A tryptophan set among charged side chains marks a largely helical site on the flagellar protein FliT from Aeromonadaceae, the target of the nanobody described here. All structures and binding effects below are computer predictions, not bench measurements.

Target sequence: MTPLDELSELDTRLLAALQQPDSLEPGWLDQQLARRAALLARVIEQAQVSAEQASELVARSRRVKEAAEQTRQWFADRLARMQKGRRSVKAYQNIKRNQE

Starting nanobody: QVQLVESVGGLVQPGDSLRLSCAASGPTYRIDAMAWFRQVPGKEREFVSHILFSGRTEYADSVEGRFTISRDSAKRTVYLQMNTLAPEDTAAYYCAAKIYLSGDLQDPETYDSWGQGTLVTVSS

Modelled complex:
Amino acid sequence: MTPLDELSELDTRLLAALQQPDSLEPGWLDQQLARRAALLARVIEQAQVSAEQASELVARSRRVKEAAEQTRQWFADRLARMQKGRRSVKAYQNIKRNQE
Amino acid sequence: QVQLVESVGGLVQPGDSLRLSCAASGPTYRIDAMAWFRQVPGKEREFVSHILFSGRTEYADSVEGRFTISRDSAKRTVYLQMNTLAPEDTAAYYCAAKIYLSGDLQDPETYDSWGQGTLVTVSS
Repeated sequence: MTPLDELSELDTRLLAALQQPDSLEPGWLDQQLARRAALLARVIEQAQVSAEQASELVARSRRVKEAAEQTRQWFADRLARMQKGRRSVKAYQNIKRNQE
Repeated sequence: QVQLVESVGGLVQPGDSLRLSCAASGPTYRIDAMAWFRQVPGKEREFVSHILFSGRTEYADSVEGRFTISRDSAKRTVYLQMNTLAPEDTAAYYCAAKIYLSGDLQDPETYDSWGQGTLVTVSS
């Protein structure tokens, strides 16, 4: 399997997984992006790619970047909601205690 | 940790068909490829077939046209449909999973998780 084929398989896996971010383990995304960077470097070093293949790779790389950014935003929003919930519960508990 | 459980094999006659399944559990989203290997006692494990996450498949020359690898829509169970079985197909069949796609997928040492194996016997 060529480095270009491996990169295509990895990107298919990434794009599918990033549509379901709630099932991902911590650090998985960073590990996959590191794998991707290494494979992309091998593709650039070794492969003679056609103009069509290069254009498709650029477009797919944009899609992967966008999906990764959306996933990071999803995690950031989830964390913010969890911390807001903790403060709301704490504030409610303080109000109840003060009214007694 | 991905865990793999193969279906029960069987004893069949030459020319018969048999279908094996392998169910994956645990962090299955980490699986980039699933494969079947087989082993005759005293010999090394032999590649039979693999299926990649994309659905792309490959077969050993000895089984191409007779065996078909497939999987369910949830991509957690892989199947091996074995048609036109011959005595030379008698072996222990093993399911394997690869966590990160790399290396030679026909090499059993490339794979990270293995089932316990299931015996298929084709009578002579």

Numbering is sequential along each chain rather than by an antibody scheme. The tryptophan, target W28, lies against the binder's CDR1. CDR2 covers the target helix from D5 to A16, and CDR3 reaches toward target M1, Q32 and R35. Each design modifies the working design, the best so far, and is compared with it. Edited residues are always the binder's, and their partners the target's.

The first design combines F53I in CDR2 with L101T in CDR3. F53 rests on T12, R13 and A16, while L101 touches M1 and E9 and hydrogen-bonds to R35 through the backbone. The pair comes out behind in the prediction. No reliable pose emerges, and either smaller side chain could be responsible.

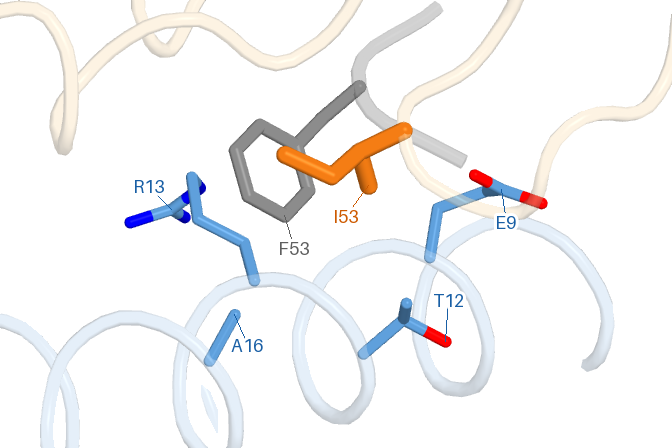
F53I beside target T12, R13 and A16, with the old side chain gray, the new one orange and target residues blue, as in all close-ups. These views use one predicted model apiece and draw its polar contacts as dashes; a bond that most other predictions lack is treated as absent in the text.

F53K puts a flexible cation in place of the ring covering T12, R13 and A16. It is predicted to be damaging. The binder cannot be placed with confidence, perhaps because lysine lacks a flat packing surface and brings positive charge near R13.

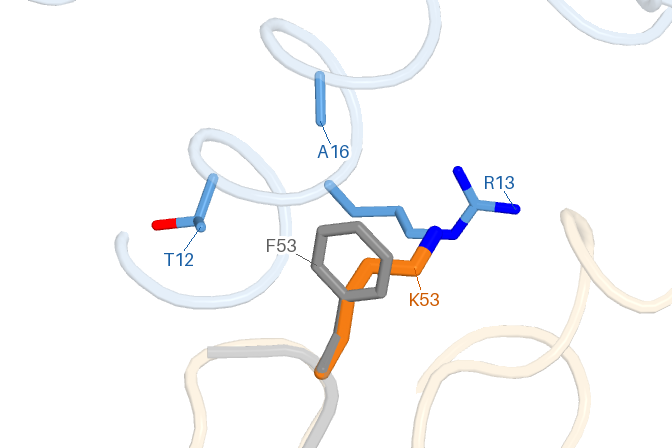
F53K overlaid on the earlier pose, with target T12, R13 and A16.

Y100D replaces a CDR3 tyrosine that hydrogen-bonds to Q31 and Q32 and lies against Q32 and R35. The predicted effect is positive, and this becomes the working design. D100 keeps contact with R35, whose positive charge probably suits it, although it also sits near the like-charged E6. L101 loses its backbone bond to R35, but binder R30 gains packing on W28, D32 on R13, and S54 adds a backbone bond to E9. The benefit may lie partly in this resettling.

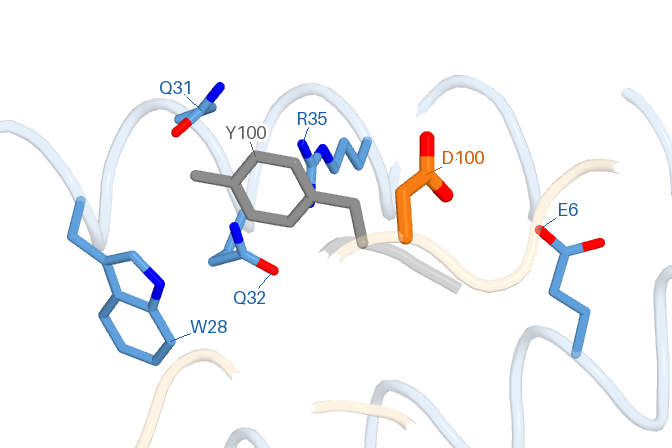
Y100D with target E6, Q31, Q32 and R35.

R30K and I99L are made together. R30, in CDR1, forms a salt bridge with E25 and leans on W28, whereas I99, in CDR3, only grazes R35. Predicted affinity increases, and both edits are kept. The new residues repeat the old contacts, which therefore neither explain the gain nor assign it to one edit.

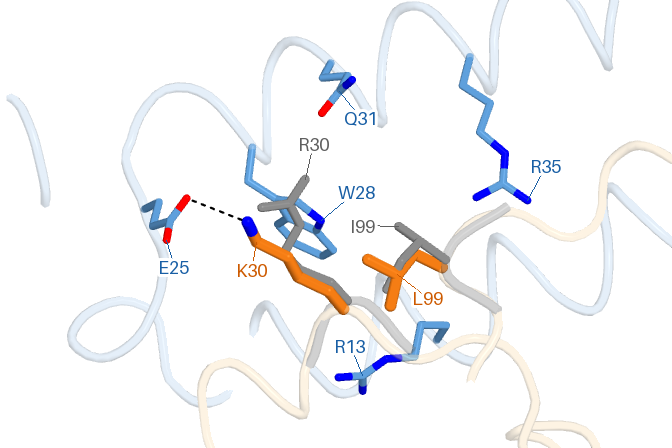
R30K and I99L with target E25, W28 and R35.

Y29V is paired with L101T. Y29, in CDR1, lies against L24 and W28 and hydrogen-bonds to the E25 backbone, and L101 now touches M1, E6 and E9. The design is far inferior by the score. It yields no dependable pose; both edits shorten packing side chains, and their effects cannot be separated.

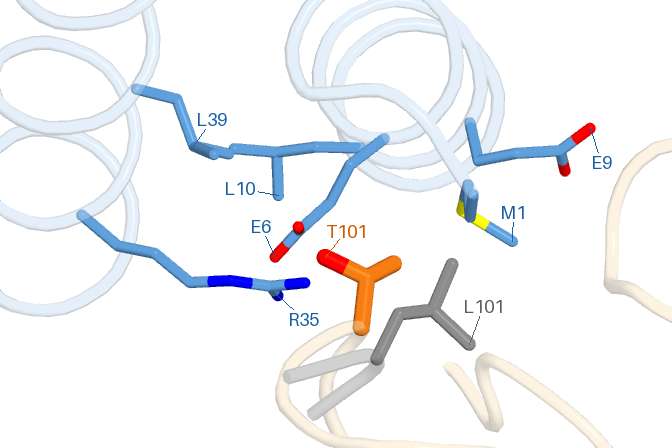
L101T overlaid on the earlier pose, with target M1, E6 and E9.

F53V swaps the ring over T12, R13 and A16 for a small branched group. Predicted affinity decreases. Valine still meets T12 and R13 but falls short of A16, suggesting that hydrophobic character needs enough reach here.

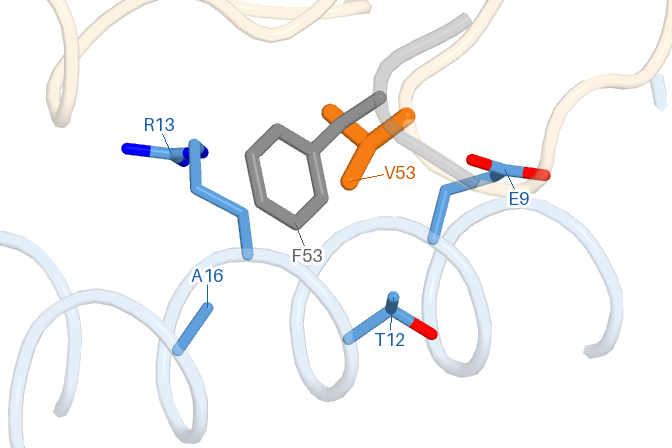
F53V with target T12, R13 and A16.

K30L substitutes a neutral side chain for the lysine that pairs with E25 and leans on W28. The predicted effect is strongly negative. Leucine retains the W28 contact but cannot form the salt bridge, which is the likely cost. D100 is no longer close to E6, but this does not compensate.

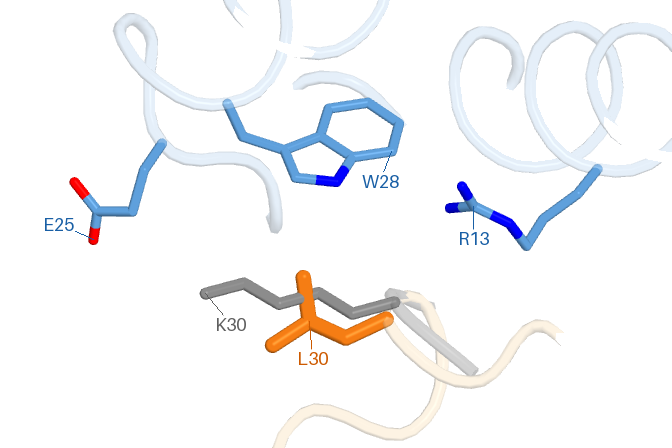
K30L with target E25 and W28.

F53N places a short polar amide where phenylalanine spans T12, R13 and A16. This design comes out far behind in the prediction. Asparagine touches only R13, and giving up the packing on both T12 and A16 plausibly explains why it fares worse than valine.

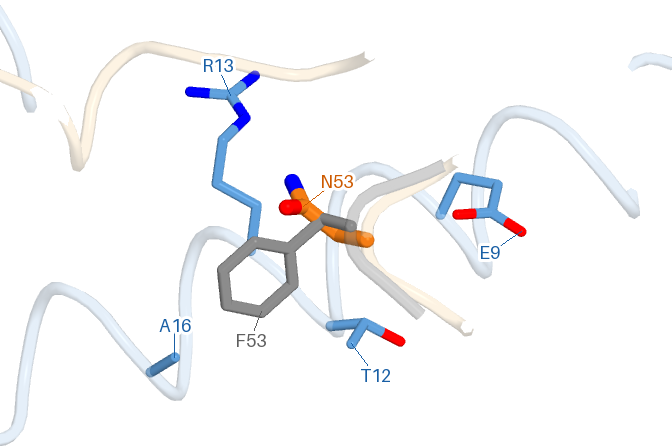
F53N with target T12, R13 and A16.

D32G removes a CDR1 side chain that at this stage forms a salt bridge with R35. The edit is predicted to be advantageous and joins the working design. Glycine merely brushes R13, but its neighbors gain: D100 forms a salt bridge with R13 and a hydrogen bond with Q32, and K30 makes a backbone bond to R13. D100 also leaves the vicinity of E6, and L101 loses its contact there. Possibly two aspartates were crowding the same arginines, and one alone sits better.

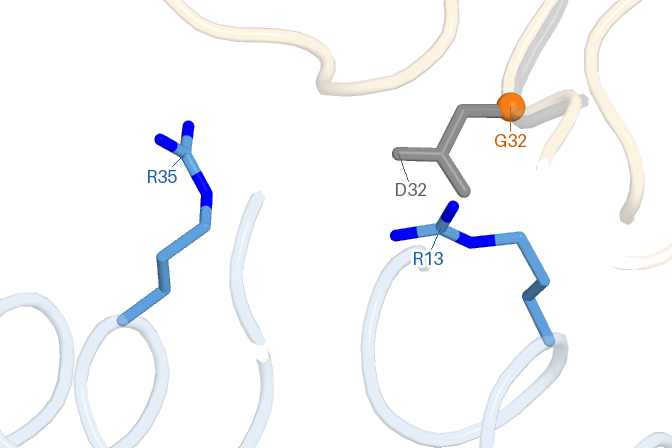
D32G with target R13 and R35.

Y29W comes with L52G in CDR2. Y29 now packs against A17 as well as L24 and W28, still bonding to the E25 backbone, and L52 rests on E9. Predicted affinity falls sharply. With no trustworthy pose, the bulkier ring and the missing leucine side chain are both candidate causes.

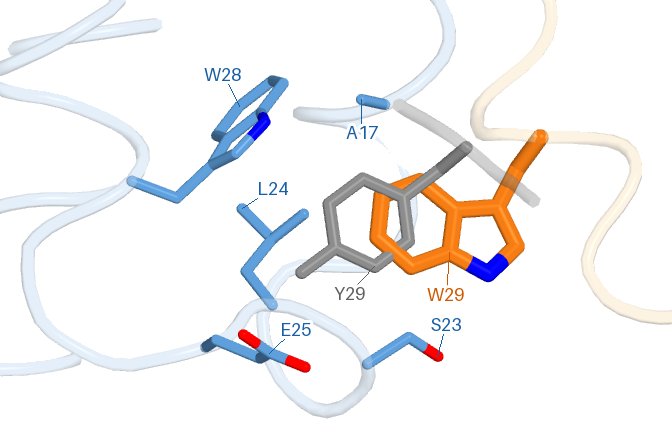
Y29W with target A17, L24, E25 and W28.

Y29L and L101S alter the tyrosine among A17, L24 and W28 and the leucine on M1 and E9. Together they are predicted to be severely damaging. No convincing complex forms, possibly because nonpolar surface is lost in two loops at once.

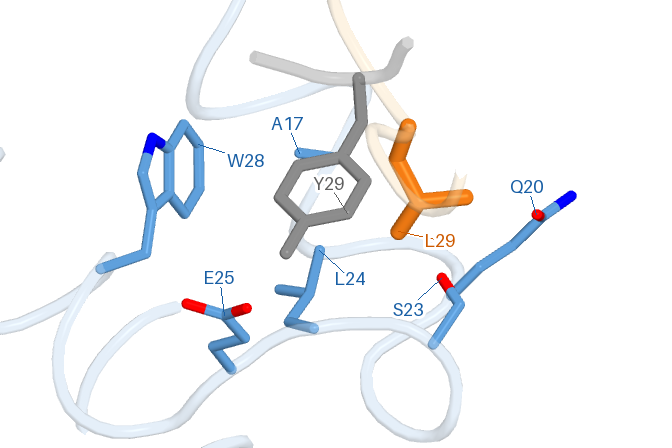
Y29L overlaid on the earlier pose, with target A17, L24, E25 and W28.

S102M lengthens a CDR3 residue that makes a backbone hydrogen bond with E6. The result is inferior by the score. Methionine reaches R35, but the E6 bond disappears, as does the bond from D100 to Q32. The larger side chain probably nudges the loop out of position.

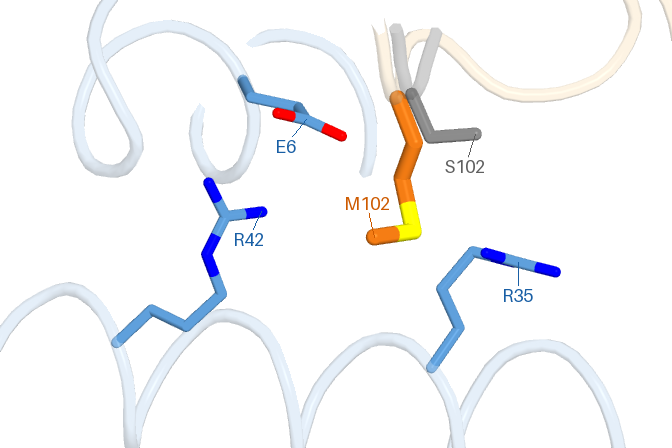
S102M with target E6 and R35.

R56K changes a CDR2 arginine whose salt bridge, initially with D5, is now with E9. It is predicted to be tolerated, with essentially no change, and the working design keeps arginine. Lysine forms the same bridge, so the charge appears to matter more than the group carrying it.

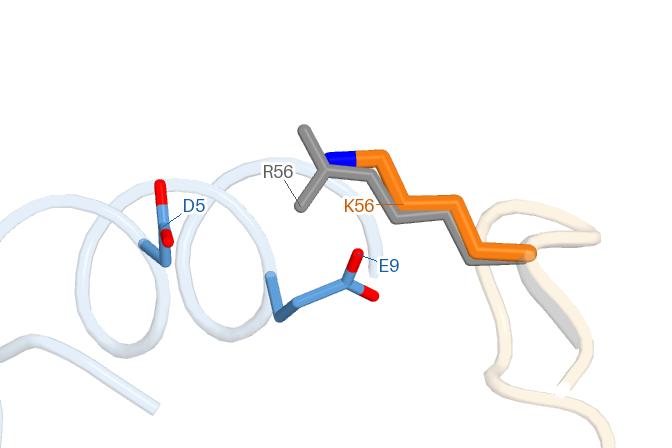
R56K with target D5 and E9.

Y29I and S102T introduce branched side chains at the tyrosine beside A17, L24 and W28 and the serine bonded to E6. The design comes out well behind in the prediction. Its pose is unresolved; loss of the tyrosine is a plausible cause, though neither edit is isolated.

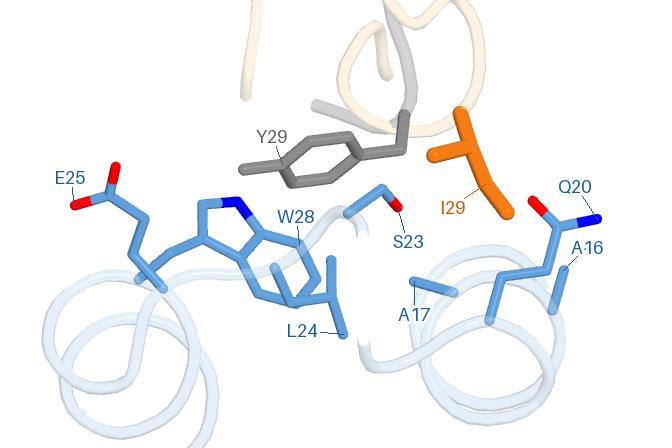
Y29I with target A17, L24, E25 and W28.

S54Y also accompanies S102T. S54, in CDR2, hydrogen-bonds to E9 through both side chain and backbone, and S102 bonds to E6. The predicted effect is negative. The binder adopts a different pose, with Y54 against L15, L18, Q19 and A67 and a backbone bond to Q19, while T102 has no consistent partner. Tyrosine may be too large for the serine's place, though the threonine could contribute.

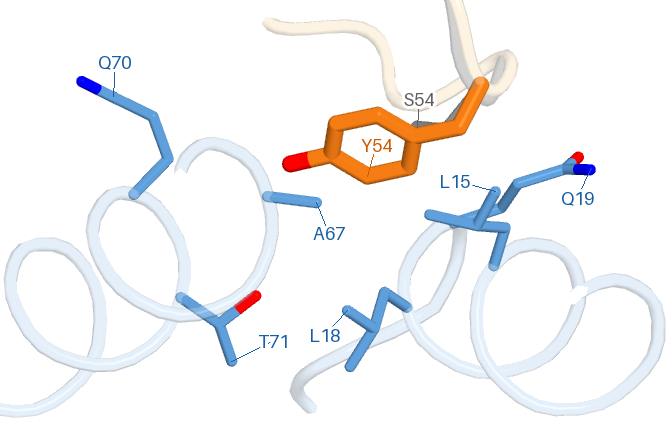
S54Y with target L15, L18, Q19 and A67, the old binder overlaid on the new pose.

S54N and L101H replace the serine bonded to E9 and the leucine touching M1 and E9. Predicted affinity decreases steeply. No pose is reliable enough to interpret, although both edits could disturb the fit around E9.

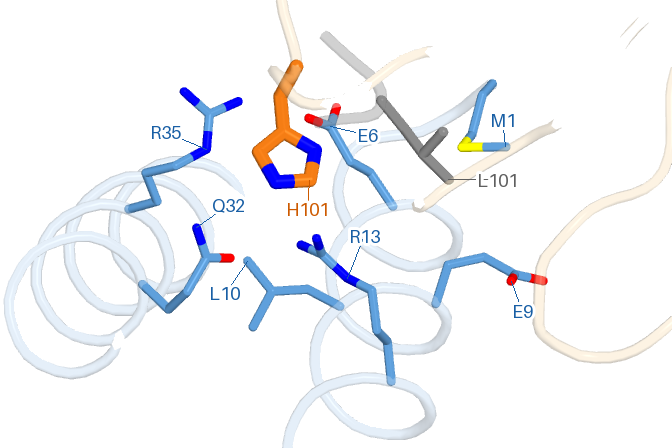
L101H overlaid on the earlier pose, with target M1, E6 and E9.

Y29L alone exchanges the ring that contacts A17, L24, W28 and the E25 backbone for an aliphatic group. By the score it is greatly inferior. Leucine loses all these partners and meets Q20 instead. This edit is thus sufficient for a large predicted loss, probably because it removes both the aromatic packing and the hydroxyl.

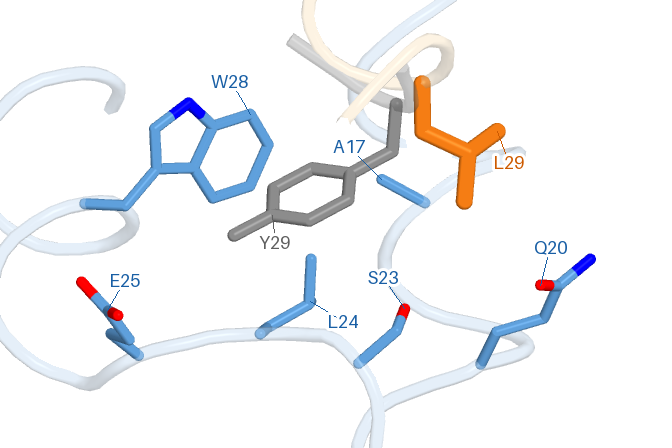
Y29L with target A17, Q20, L24, E25 and W28.

F53H and S54R change adjacent CDR2 residues, one covering T12, R13 and A16 and the other bonded to E9. The predicted effect is heavily negative. The pose is indeterminate; a more polar ring and a long cation near R13 might each be at fault.

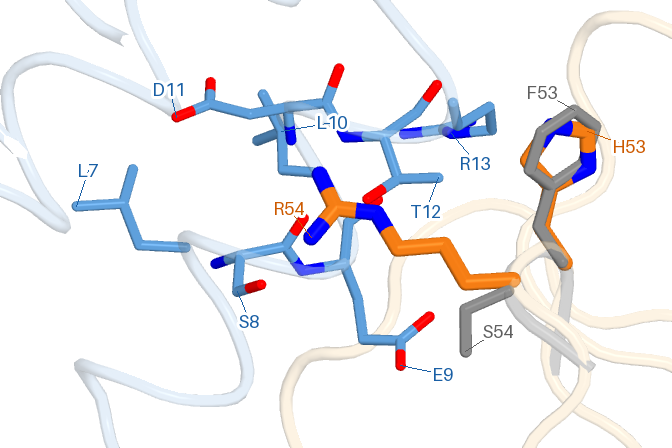
F53H and S54R overlaid on the earlier pose, with target E9, T12 and R13.

The best design overall carries R30K, D32G, I99L and Y100D. It comes out far ahead of the starting nanobody in the prediction, and its interface is modelled with confidence.

Final nanobody: QVQLVESVGGLVQPGDSLRLSCAASGPTYKIGAMAWFRQVPGKEREFVSHILFSGRTEYADSVEGRFTISRDSAKRTVYLQMNTLAPEDTAAYYCAAKLDLSGDLQDPETYDSWGQGTLVTVSS

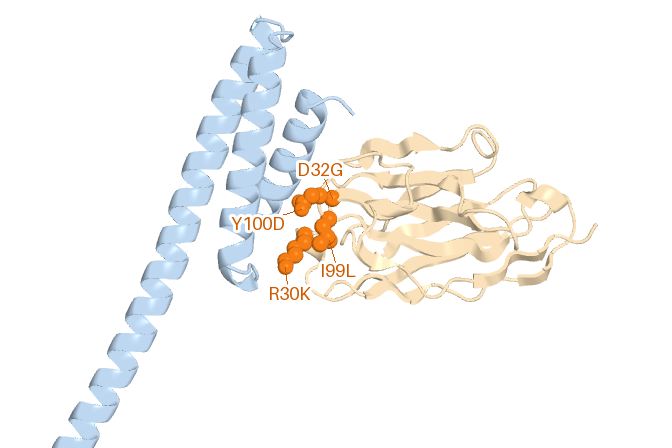
The final complex, with the target pale blue, the binder pale orange and side chains that differ from the start as orange spheres.

The predictions favor two aromatic anchors on the binder: tyrosine at 29, against target A17, L24 and W28 and bonded to the E25 backbone, and phenylalanine at 53, across T12, R13 and A16. They also favor matched charges, with a cation at 30 for E25, either arginine or lysine at 56 for E9, and aspartate at 100 for R13 and R35, accompanied by glycine rather than another acid at 32. Serines at 54 and 102 supply hydrogen bonds to E9 and E6. L52 and L101 pack around E9 and appear worth keeping, although they, like S54, are edited only in combination. The changes to avoid, on these predictions, are smaller or polar substitutes for the aromatic anchors, loss of the charge at 30, and bulky side chains in place of the serines.